# A nanobody against ribosomal protein uL10

Our target was uL10, a protein of the large ribosomal subunit.

Target sequence: MSKVLEAKQSAVEEIKTKLSASASTVIVDYRGLNVGEITDLRKQLRDAGIEFKVYKNSLTRRAVEANGYEGLEGALTGPNAIAFSNEDVVAPAKILNDFAKDHEALEIKAGVIEGKVASLEEIKALATLPSREGLLSMLCNVLQAPVRGLAIATKAVADQKEGQEA

Starting nanobody: EVQLVESGGGLVQPGRSLTLSCAASGFISVVSPNGWYRQAPGKQRELVAAIMLGETRYADSVKGRFTISRDNAKNSIYLQMNSLRPEDTALYYCARGGVPQGGILMAVWGQGTQVTVSS

This is the structural model for those sequences.
């Protein structure tokens, strides 16, 4: 086996492993960013424990297929960088989306969130969520107000008359 | 249109285990919160467990005994219930919310699956 083929197979396995271990993966097009901008972005991501690497699309495509992530093919065109986070589900989307607001050359394309392919719209929605502490607060609010949510959900059922389960 | 179907309920003896499943038909956003609720006769519906983006929360009465999990590939959530007690007897519902601006609402509910724990 040639050393080139072994290196490509090793790179595919690296990407496959990172995808499967990742809680959150975001794919971006970084063309048009200057060296200073890329350095700043890498620092912000590094400070948050997020790995940010450039891979050839042919290798990424093989790794995505090996993980069974369908629907990413359209995003794997042109030069791409990938952000991997093993723990914080929100941070890659939030950091990249905030950076993109100030640097229009950065385009978020798609991602994989907890093993499910996520569209640009889902990544943007994720980016607007509060921190991990905020996620826990939102879950606590659901726990503290189940009657309000039930009352809203049972509005149509109330025409049938209450006294029974929803 | 999303429909939720619970399964796995039944009659079991105290101390035994059950696994509840909730399968969704249709599109489910990766950012949607999911939860299990229960309602015993004569009591208010209460949250048992919730999961959102890998974060979980449990009612104090089930902490350490129940585990919620999500399988995005099967479009399903699960509730593993260990060390069941008669007080766990209830109709168990799965629920799924949207991510509305400013909050989380549980907007879609299943029909429920009965769990009865008795000798």
């Amino acid at each position: 086996m040639s050393k080139v083929l072994e290196a490509k197979q090793s790179a595919v396995e690296e990407i496959k492993t990172k995808l499967s271990a990742s809680a959150s993966t975001v794919i971006v097009d970084y063309r048009g960013l200057n060296v200073g901008e890329i350095t700043d972005l890498r620092k912000q991501l590094r400070d948050a424990g997020i790995e940010f690497k450039v891979y050839k699309n042919s290798l990424t495509r093989r790794a995505v297929e090996a993980n069974g992530y369908e629907g990413l093919e359209g995003a794997l065109t042109g030069p791409n960088a990938i952000a991997f986070s093993n723990e914080d589900v929100v941070a890659p989307a939030k950091i990249l989306n905030d950076f993109a607001k100030d640097h229009e050359a950065l385009e978020i394309k798609a991602g994989v969130i907890e093993g499910k392919v996520a569209s640009l719209e889902e990544i943007k929605a994720l980016a607007t969520l509060p921190s991990r502490e905020g996620l826990l607060s939102m879950l606590c609010n659901v726990l503290q107000a189940p009657v309000r949510g039930l009352a809203i959900a049972t509005k149509a059922v109330a025409d049938q008359k209450e006294g029974q389960e929803a | 249109e999303v429909q939720l179907v619970e399964s796995g309920g039944g009659l079991v003896q105290p101390g035994r285990s059950l696994t509840l499943s909730c399968a969704a038909s249709g599109f489910i956003s990766v950012v949607s919160p999911n939860g299990w609720y229960r309602q015993a006769p004569g009591k208010q519906r209460e949250l048992v467990a919730a999961i959102m983006l890998g974060e979980t929360r449990y009612a104090d009465s089930v902490k350490g005994r129940f585990t919620i999990s999500r399988d995005n590939a099967k479009n399903s959530i699960y509730l593993q219930m260990n060390s069941l007690r008669p007080e766990d007897t209830a109709l168990y519902y799965c629920a799924r919310g949207g991510v509305p601006q400013g909050g989380i609402l549980m907007a879609v509910w299943g029909q429920g699956t009965q769990v009865t724990v008795s000798s």

The site was largely helical, with a hydrophobic surface including Leu126, Leu129, Leu135, Met138 and Leu139, and charged residues such as Lys116, Glu122 and Arg132. Numbering is sequential along each chain and follows no antibody scheme.

Every structure and binding effect we'll discuss was predicted by a model, and none is an experimental finding. Each trial made substitutions in the best nanobody so far, the parent, and was compared with it.

## CDR2 and CDR3

Trial 1, L53R+G54N in CDR2, was predicted to be harmful. Neither the starting nanobody nor this variant could be placed reliably on the target, so contacts offered no explanation. The start remained the parent.

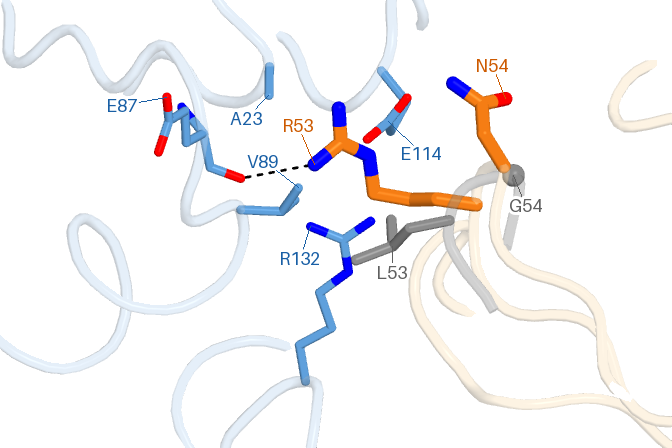
L53R+G54N near target Val89, Glu114 and Arg132, with the old binder laid onto the new pose, old side chains gray, new ones orange and target residues blue. Dashes in these pictures mark polar contacts in a single prediction; some don't hold up in repeat predictions, and the text doesn't count them.

Trial 2, L105A in CDR3, made the modelled interaction much stronger. The nanobody now had a credible pose, although its Ala105 made no consistent target contact. Perhaps the larger leucine had obstructed that arrangement or favored another loop shape. This design became the parent.

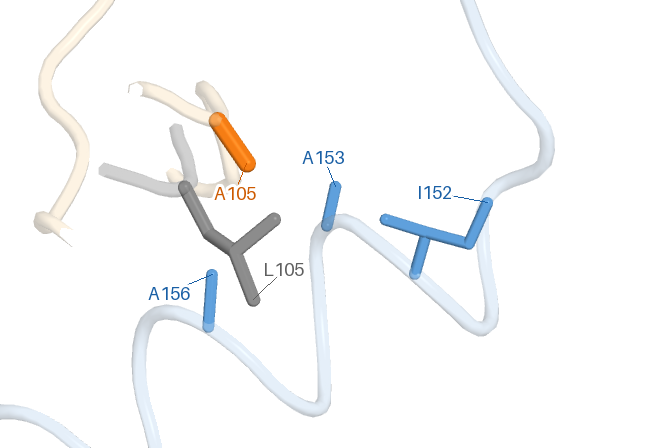
L105A with target Ile152, Ala153 and Ala156.

## CDR1, CDR2 and the hydrophobic surface

In trial 3, V31Q+I51V was predicted to be very harmful. The parent's Val31 had rested against target Ala125, Leu126 and Leu129, while its Ile51 only grazed target Leu139. The variant had no reliable pose. Polar glutamine plausibly suited that greasy patch poorly, but neither substitution was tested alone.

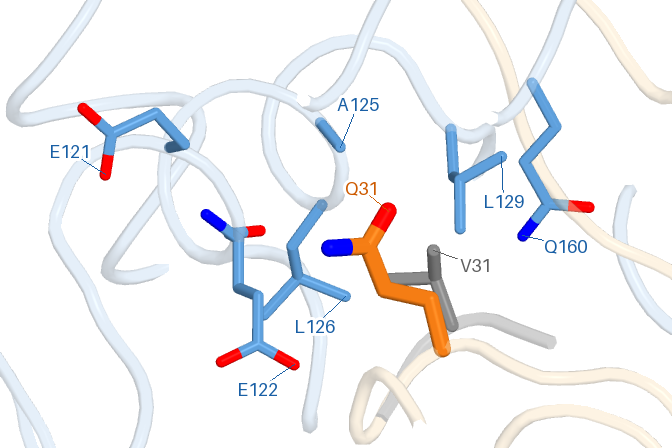
V31Q laid onto the parent's pose, near target Ala125, Leu126 and Leu129.

With L53Y, in trial 4, the modelled interaction got much weaker. Binder Leu53 had nestled among target Val89, Leu126 and Leu135, and with tyrosine the placement became uncertain. The rigid ring and its hydroxyl probably fitted badly in a space suited to leucine.

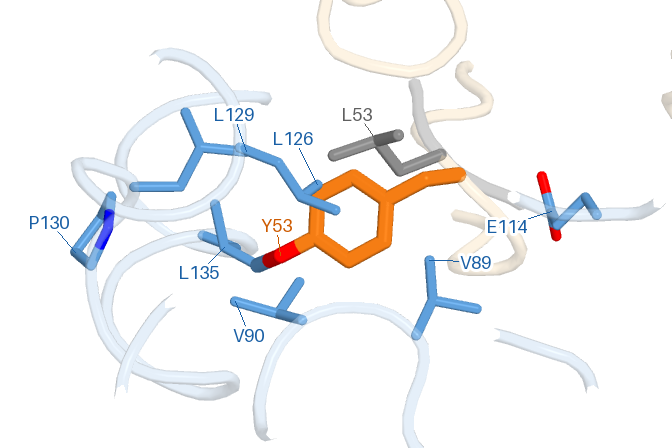
L53Y among target Val89, Leu126 and Leu135.

Trial 5, V30G+M52I, greatly weakened the modelled interaction. Binder Val30 had touched target Ile113, Lys116 and Glu122, with a backbone hydrogen bond to that glutamate. Binder Met52 had lain against target Leu129, Leu135 and Met138. No dependable pose remained. Either losing the valine side chain or exchanging flexible methionine for branched isoleucine could have disrupted the packing.

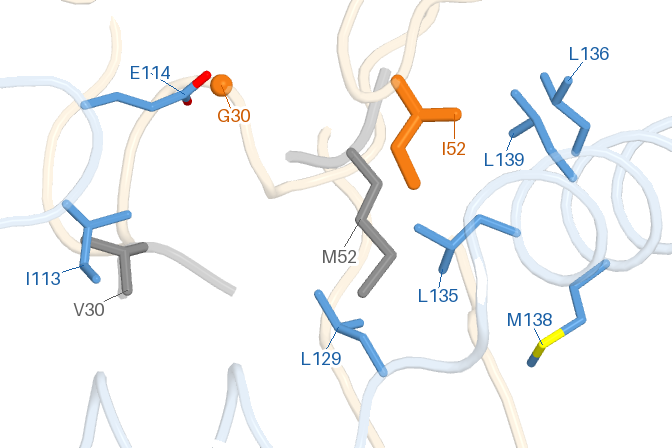
V30G+M52I with target Ile113, Leu129, Leu135 and Met138.

For trial 6, L53Y+G102F, the prediction was very harmful. In the parent, Leu53 had occupied its hydrophobic niche and Gly102, in CDR3, had brushed target Met138. The variant could not be placed with confidence. Tyrosine alone had already had that effect, so we learned little about the phenylalanine.

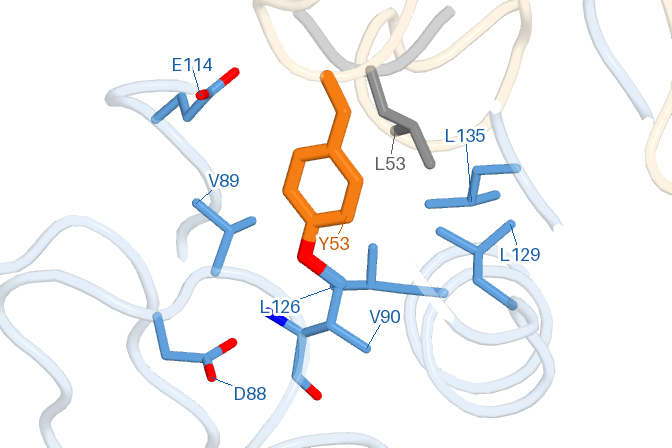
L53Y near target Val89, Leu126, Leu129 and Leu135.

Trial 7 brought I28V+L53G, and the modelled interaction became far weaker, with no settled pose. Binder Ile28 had hydrogen-bonded to target Lys116 through its backbone, which valine could in principle also do. Removing the Leu53 side chain from its niche therefore seemed the likelier cause, though it was not isolated.

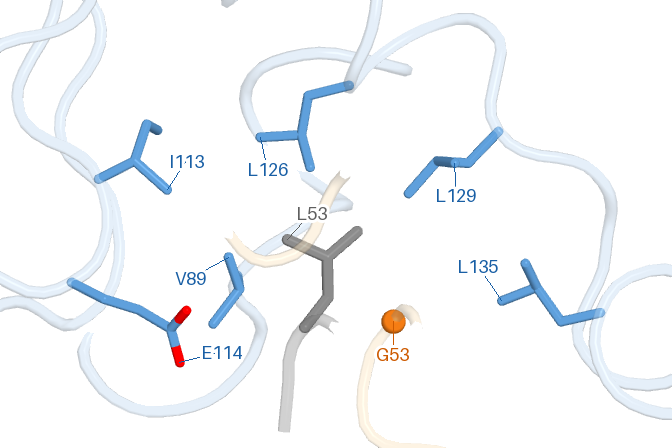
L53G with target Val89, Leu126 and Leu135.

## Around target Met138, Glu122 and Arg132

Trial 8, G98N+G102D in CDR3, was predicted to be harmful. Binder position 98 had no stable contact before or after, and Asp102 lost glycine's light touch on target Met138. The pose shifted, breaking the backbone bond from binder Val30 to target Glu122. Binder Val31 and Met52 also parted from target Ala125 and Leu129, respectively. One or both glycines may have allowed a loop shape that kept the other loops seated.

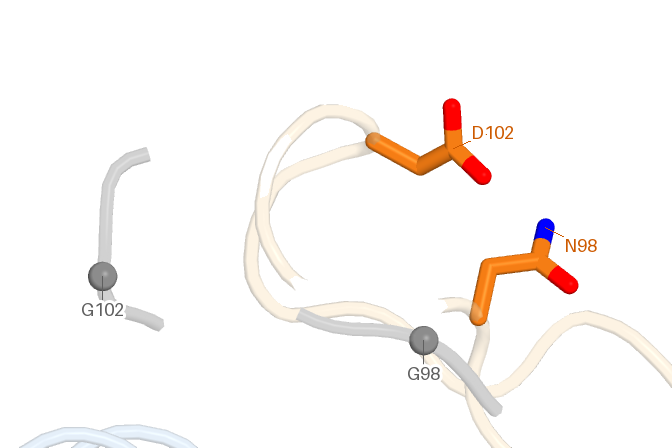
G98N+G102D, with the old binder laid onto the new pose and no target residue near enough to draw.

The modelled interaction got much weaker in trial 9, with S29D in CDR1. Binder Ser29 had hydrogen-bonded to target Glu122, whereas the variant lacked a trustworthy pose. Aspartate removed a hydrogen-bond donor and probably set one negative charge against another.

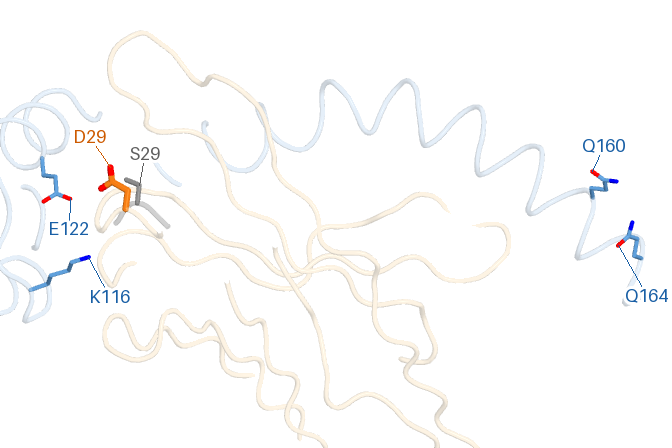
S29D near target Lys116 and Glu122.

Trial 10, L53K+E55W, was predicted to be strongly harmful. Binder Glu55 had formed a salt bridge with target Arg132 and lain along Leu135 and Leu136. Tryptophan could not supply that charge, while lysine brought a charge to Leu53's hydrophobic position. Either might explain why no convincing pose emerged.

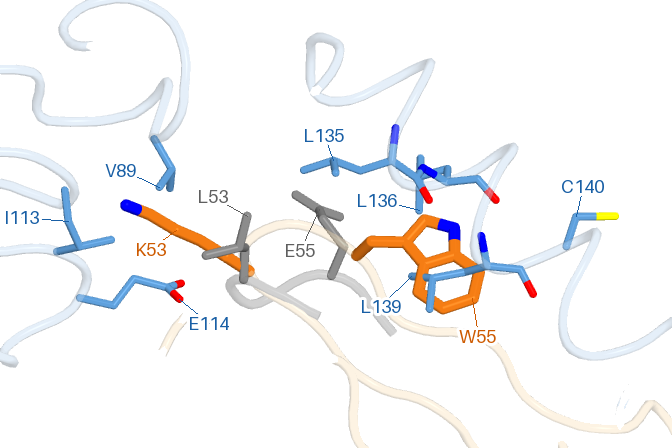
L53K+E55W laid onto the parent's pose, near target Val89, Leu135 and Leu136.

Trial 11, V99F+G103R in CDR3, was predicted to be helpful. Binder Phe99 met target Leu129 and Met138, as valine had, while Arg103 gave up glycine's faint contact with Met138. Elsewhere, binder Val31 lost touch with target Ala125 and Leu129. The aromatic ring may have covered the hydrophobic surface better, but the contacts did not establish which substitution mattered. Both were carried forward.

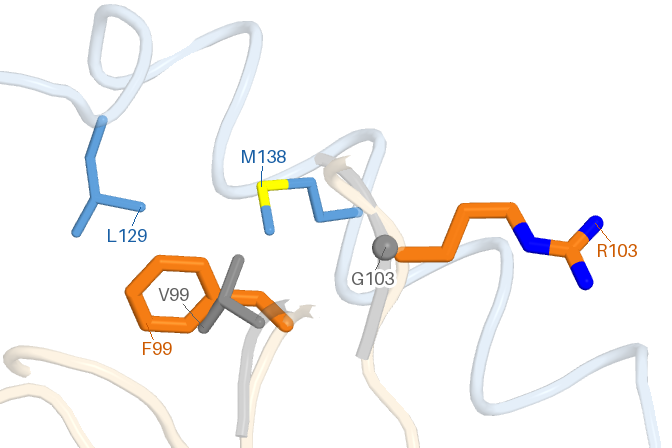
V99F+G103R with target Leu129 and Met138.

## Along CDR2

In trial 12, T56A+R57A made the modelled interaction stronger. Binder position 56 still skimmed target Leu136 and Leu139. Position 57 kept its contact with target Leu139 but lost Leu143, and the pose shifted. Smaller, nonpolar side chains may have let the loop settle more comfortably against these leucines, although the contacts alone did not explain the gain. The pair joined the parent.

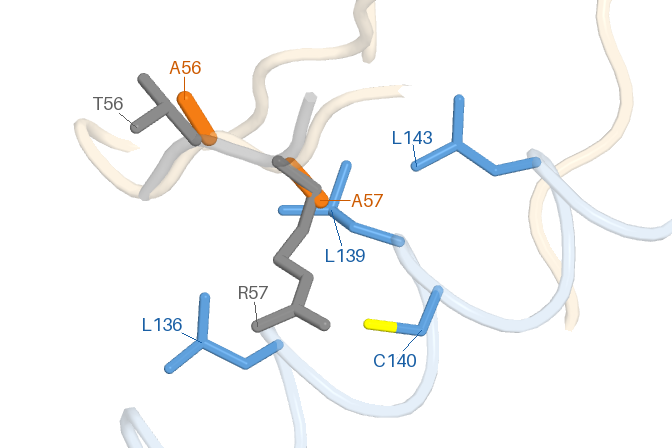
T56A+R57A beside target Leu136, Leu139 and Leu143.

L53K alone, in trial 13, was predicted to be very harmful. Leucine's packing against target Val89, Leu126 and Leu135 gave way to an uncertain pose. Together with the tyrosine and glycine variants, this suggested that the niche needed both hydrophobicity and a particular size.

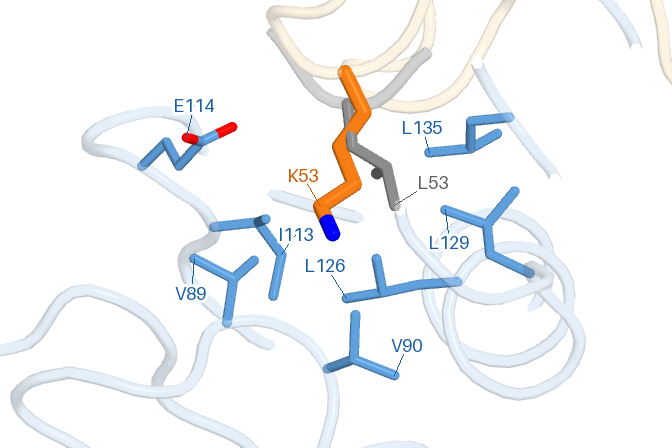
L53K among target Val89, Leu126 and Leu135.

Trial 14, I51P, left the modelled interaction far weaker. Binder Ile51 had made only glancing contact with target Leu139, yet the variant had no reliable placement. Proline, with its constrained backbone and missing amide hydrogen, may have distorted the entry into CDR2.

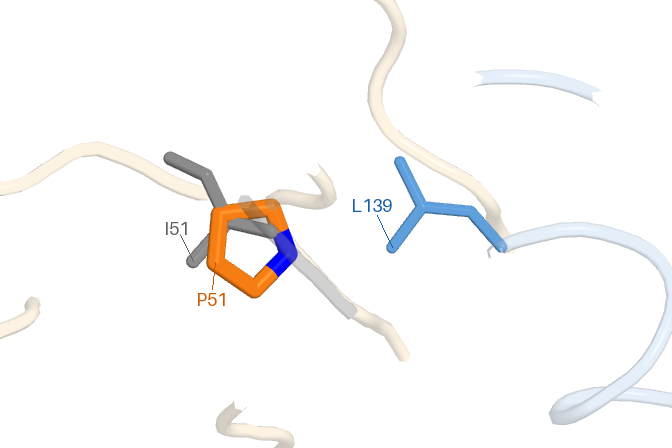
I51P laid onto the parent's pose, beside target Leu139.

## CDR1, CDR3 and the target's glutamates

Trial 15, S32M, weakened the modelled interaction. Binder Ser32 had hydrogen-bonded to target Glu165, and methionine found no lasting partner. Binder Val30 also stopped packing against target Glu122. These losses apparently outweighed any relief from separating the like charges of binder Arg70 and target Lys116.

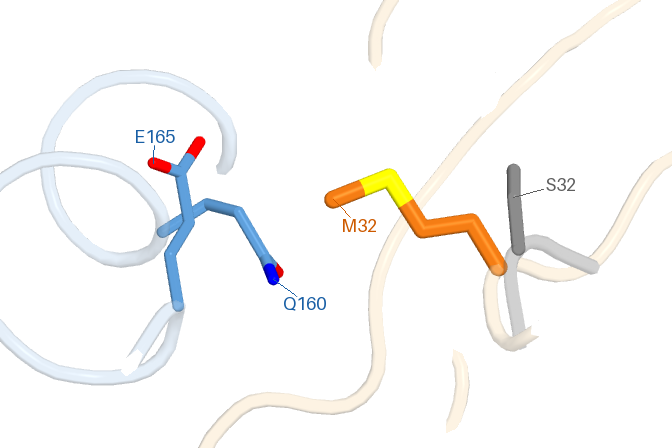
S32M with target Gln160 and Glu165.

In trial 16, V30Y+G102I was predicted to be severely harmful. Binder Val30 had fitted against target Ile113, Lys116, Ala118 and Glu122. In the shifted pose, Tyr30 made only a backbone hydrogen bond to target Glu114. Binder Ile102 packed against target Leu129 and Met138, where glycine had scarcely reached the latter. However, binder Ile28 and Ser29 lost their hydrogen bonds, and Leu53 left target Leu126. The bulky tyrosine may have displaced CDR1, though the isoleucine could have contributed.

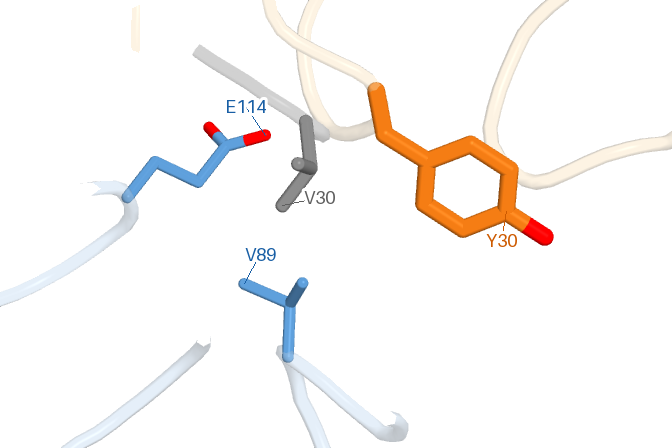
V30Y near target Val89 and Glu114, with the old binder laid onto the new pose.

Trial 17, R96Q+A105V, was predicted to be harmless, leaving the interaction about unchanged. Binder Gln96 lost arginine's salt bridge to target Glu165, while Val105 reached target Ala156, a contact alanine had lacked. The effects may have cancelled, or both may have been small. The parent was kept.

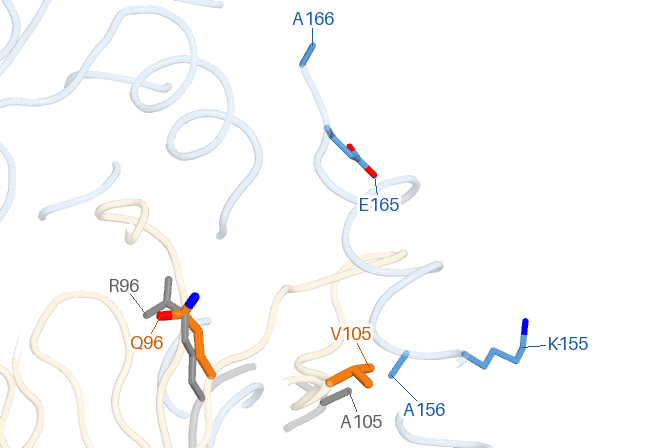
R96Q+A105V with target Ala156 and Glu165.

## The whole interface

The best design carried T56A+R57A+V99F+G103R+L105A. Its modelled interaction was far stronger than that of the start, and its interface was predicted with moderate confidence.

Final nanobody: EVQLVESGGGLVQPGRSLTLSCAASGFISVVSPNGWYRQAPGKQRELVAAIMLGEAAYADSVKGRFTISRDNAKNSIYLQMNSLRPEDTALYYCARGGFPQGRIAMAVWGQGTQVTVSS

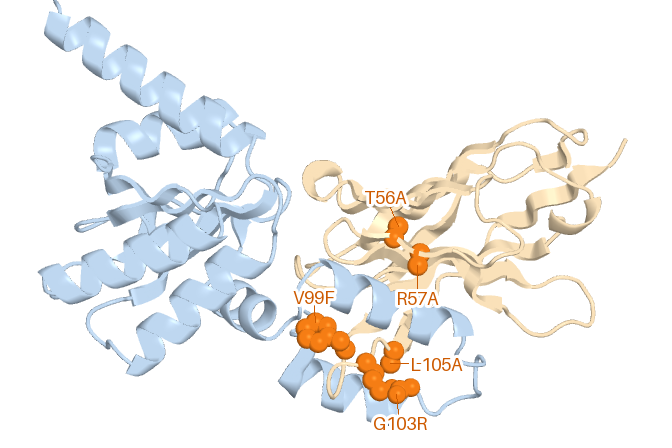
The final complex, with the target pale blue, the binder pale orange and side chains that differ from the start as orange spheres.

So what did this target want? The predictions favored a hydrophobic center, most clearly leucine at binder position 53, supported by Val30, Val31, Met52, Phe99 and Ile104. The nanobody's framework residues Tyr37, Arg45 and Leu47 extended the packing, though they were never varied.

Around that center, the predictions favored small hydrogen-bond donors, binder Ser29 and Ser32, facing target Glu122 and Glu165. Binder Glu55 supplied a negative charge opposite target Arg132. Alanine was much preferred to leucine at binder position 105, while Ala56 with Ala57, and Phe99 with Arg103, were favored as pairs.

The predictions argued against a charged or aromatic side chain at binder position 53, aspartate at 29, methionine at 32 and proline at 51. Paired substitutions also suggested caution in resizing Val30, making Val31 polar or replacing Gly102.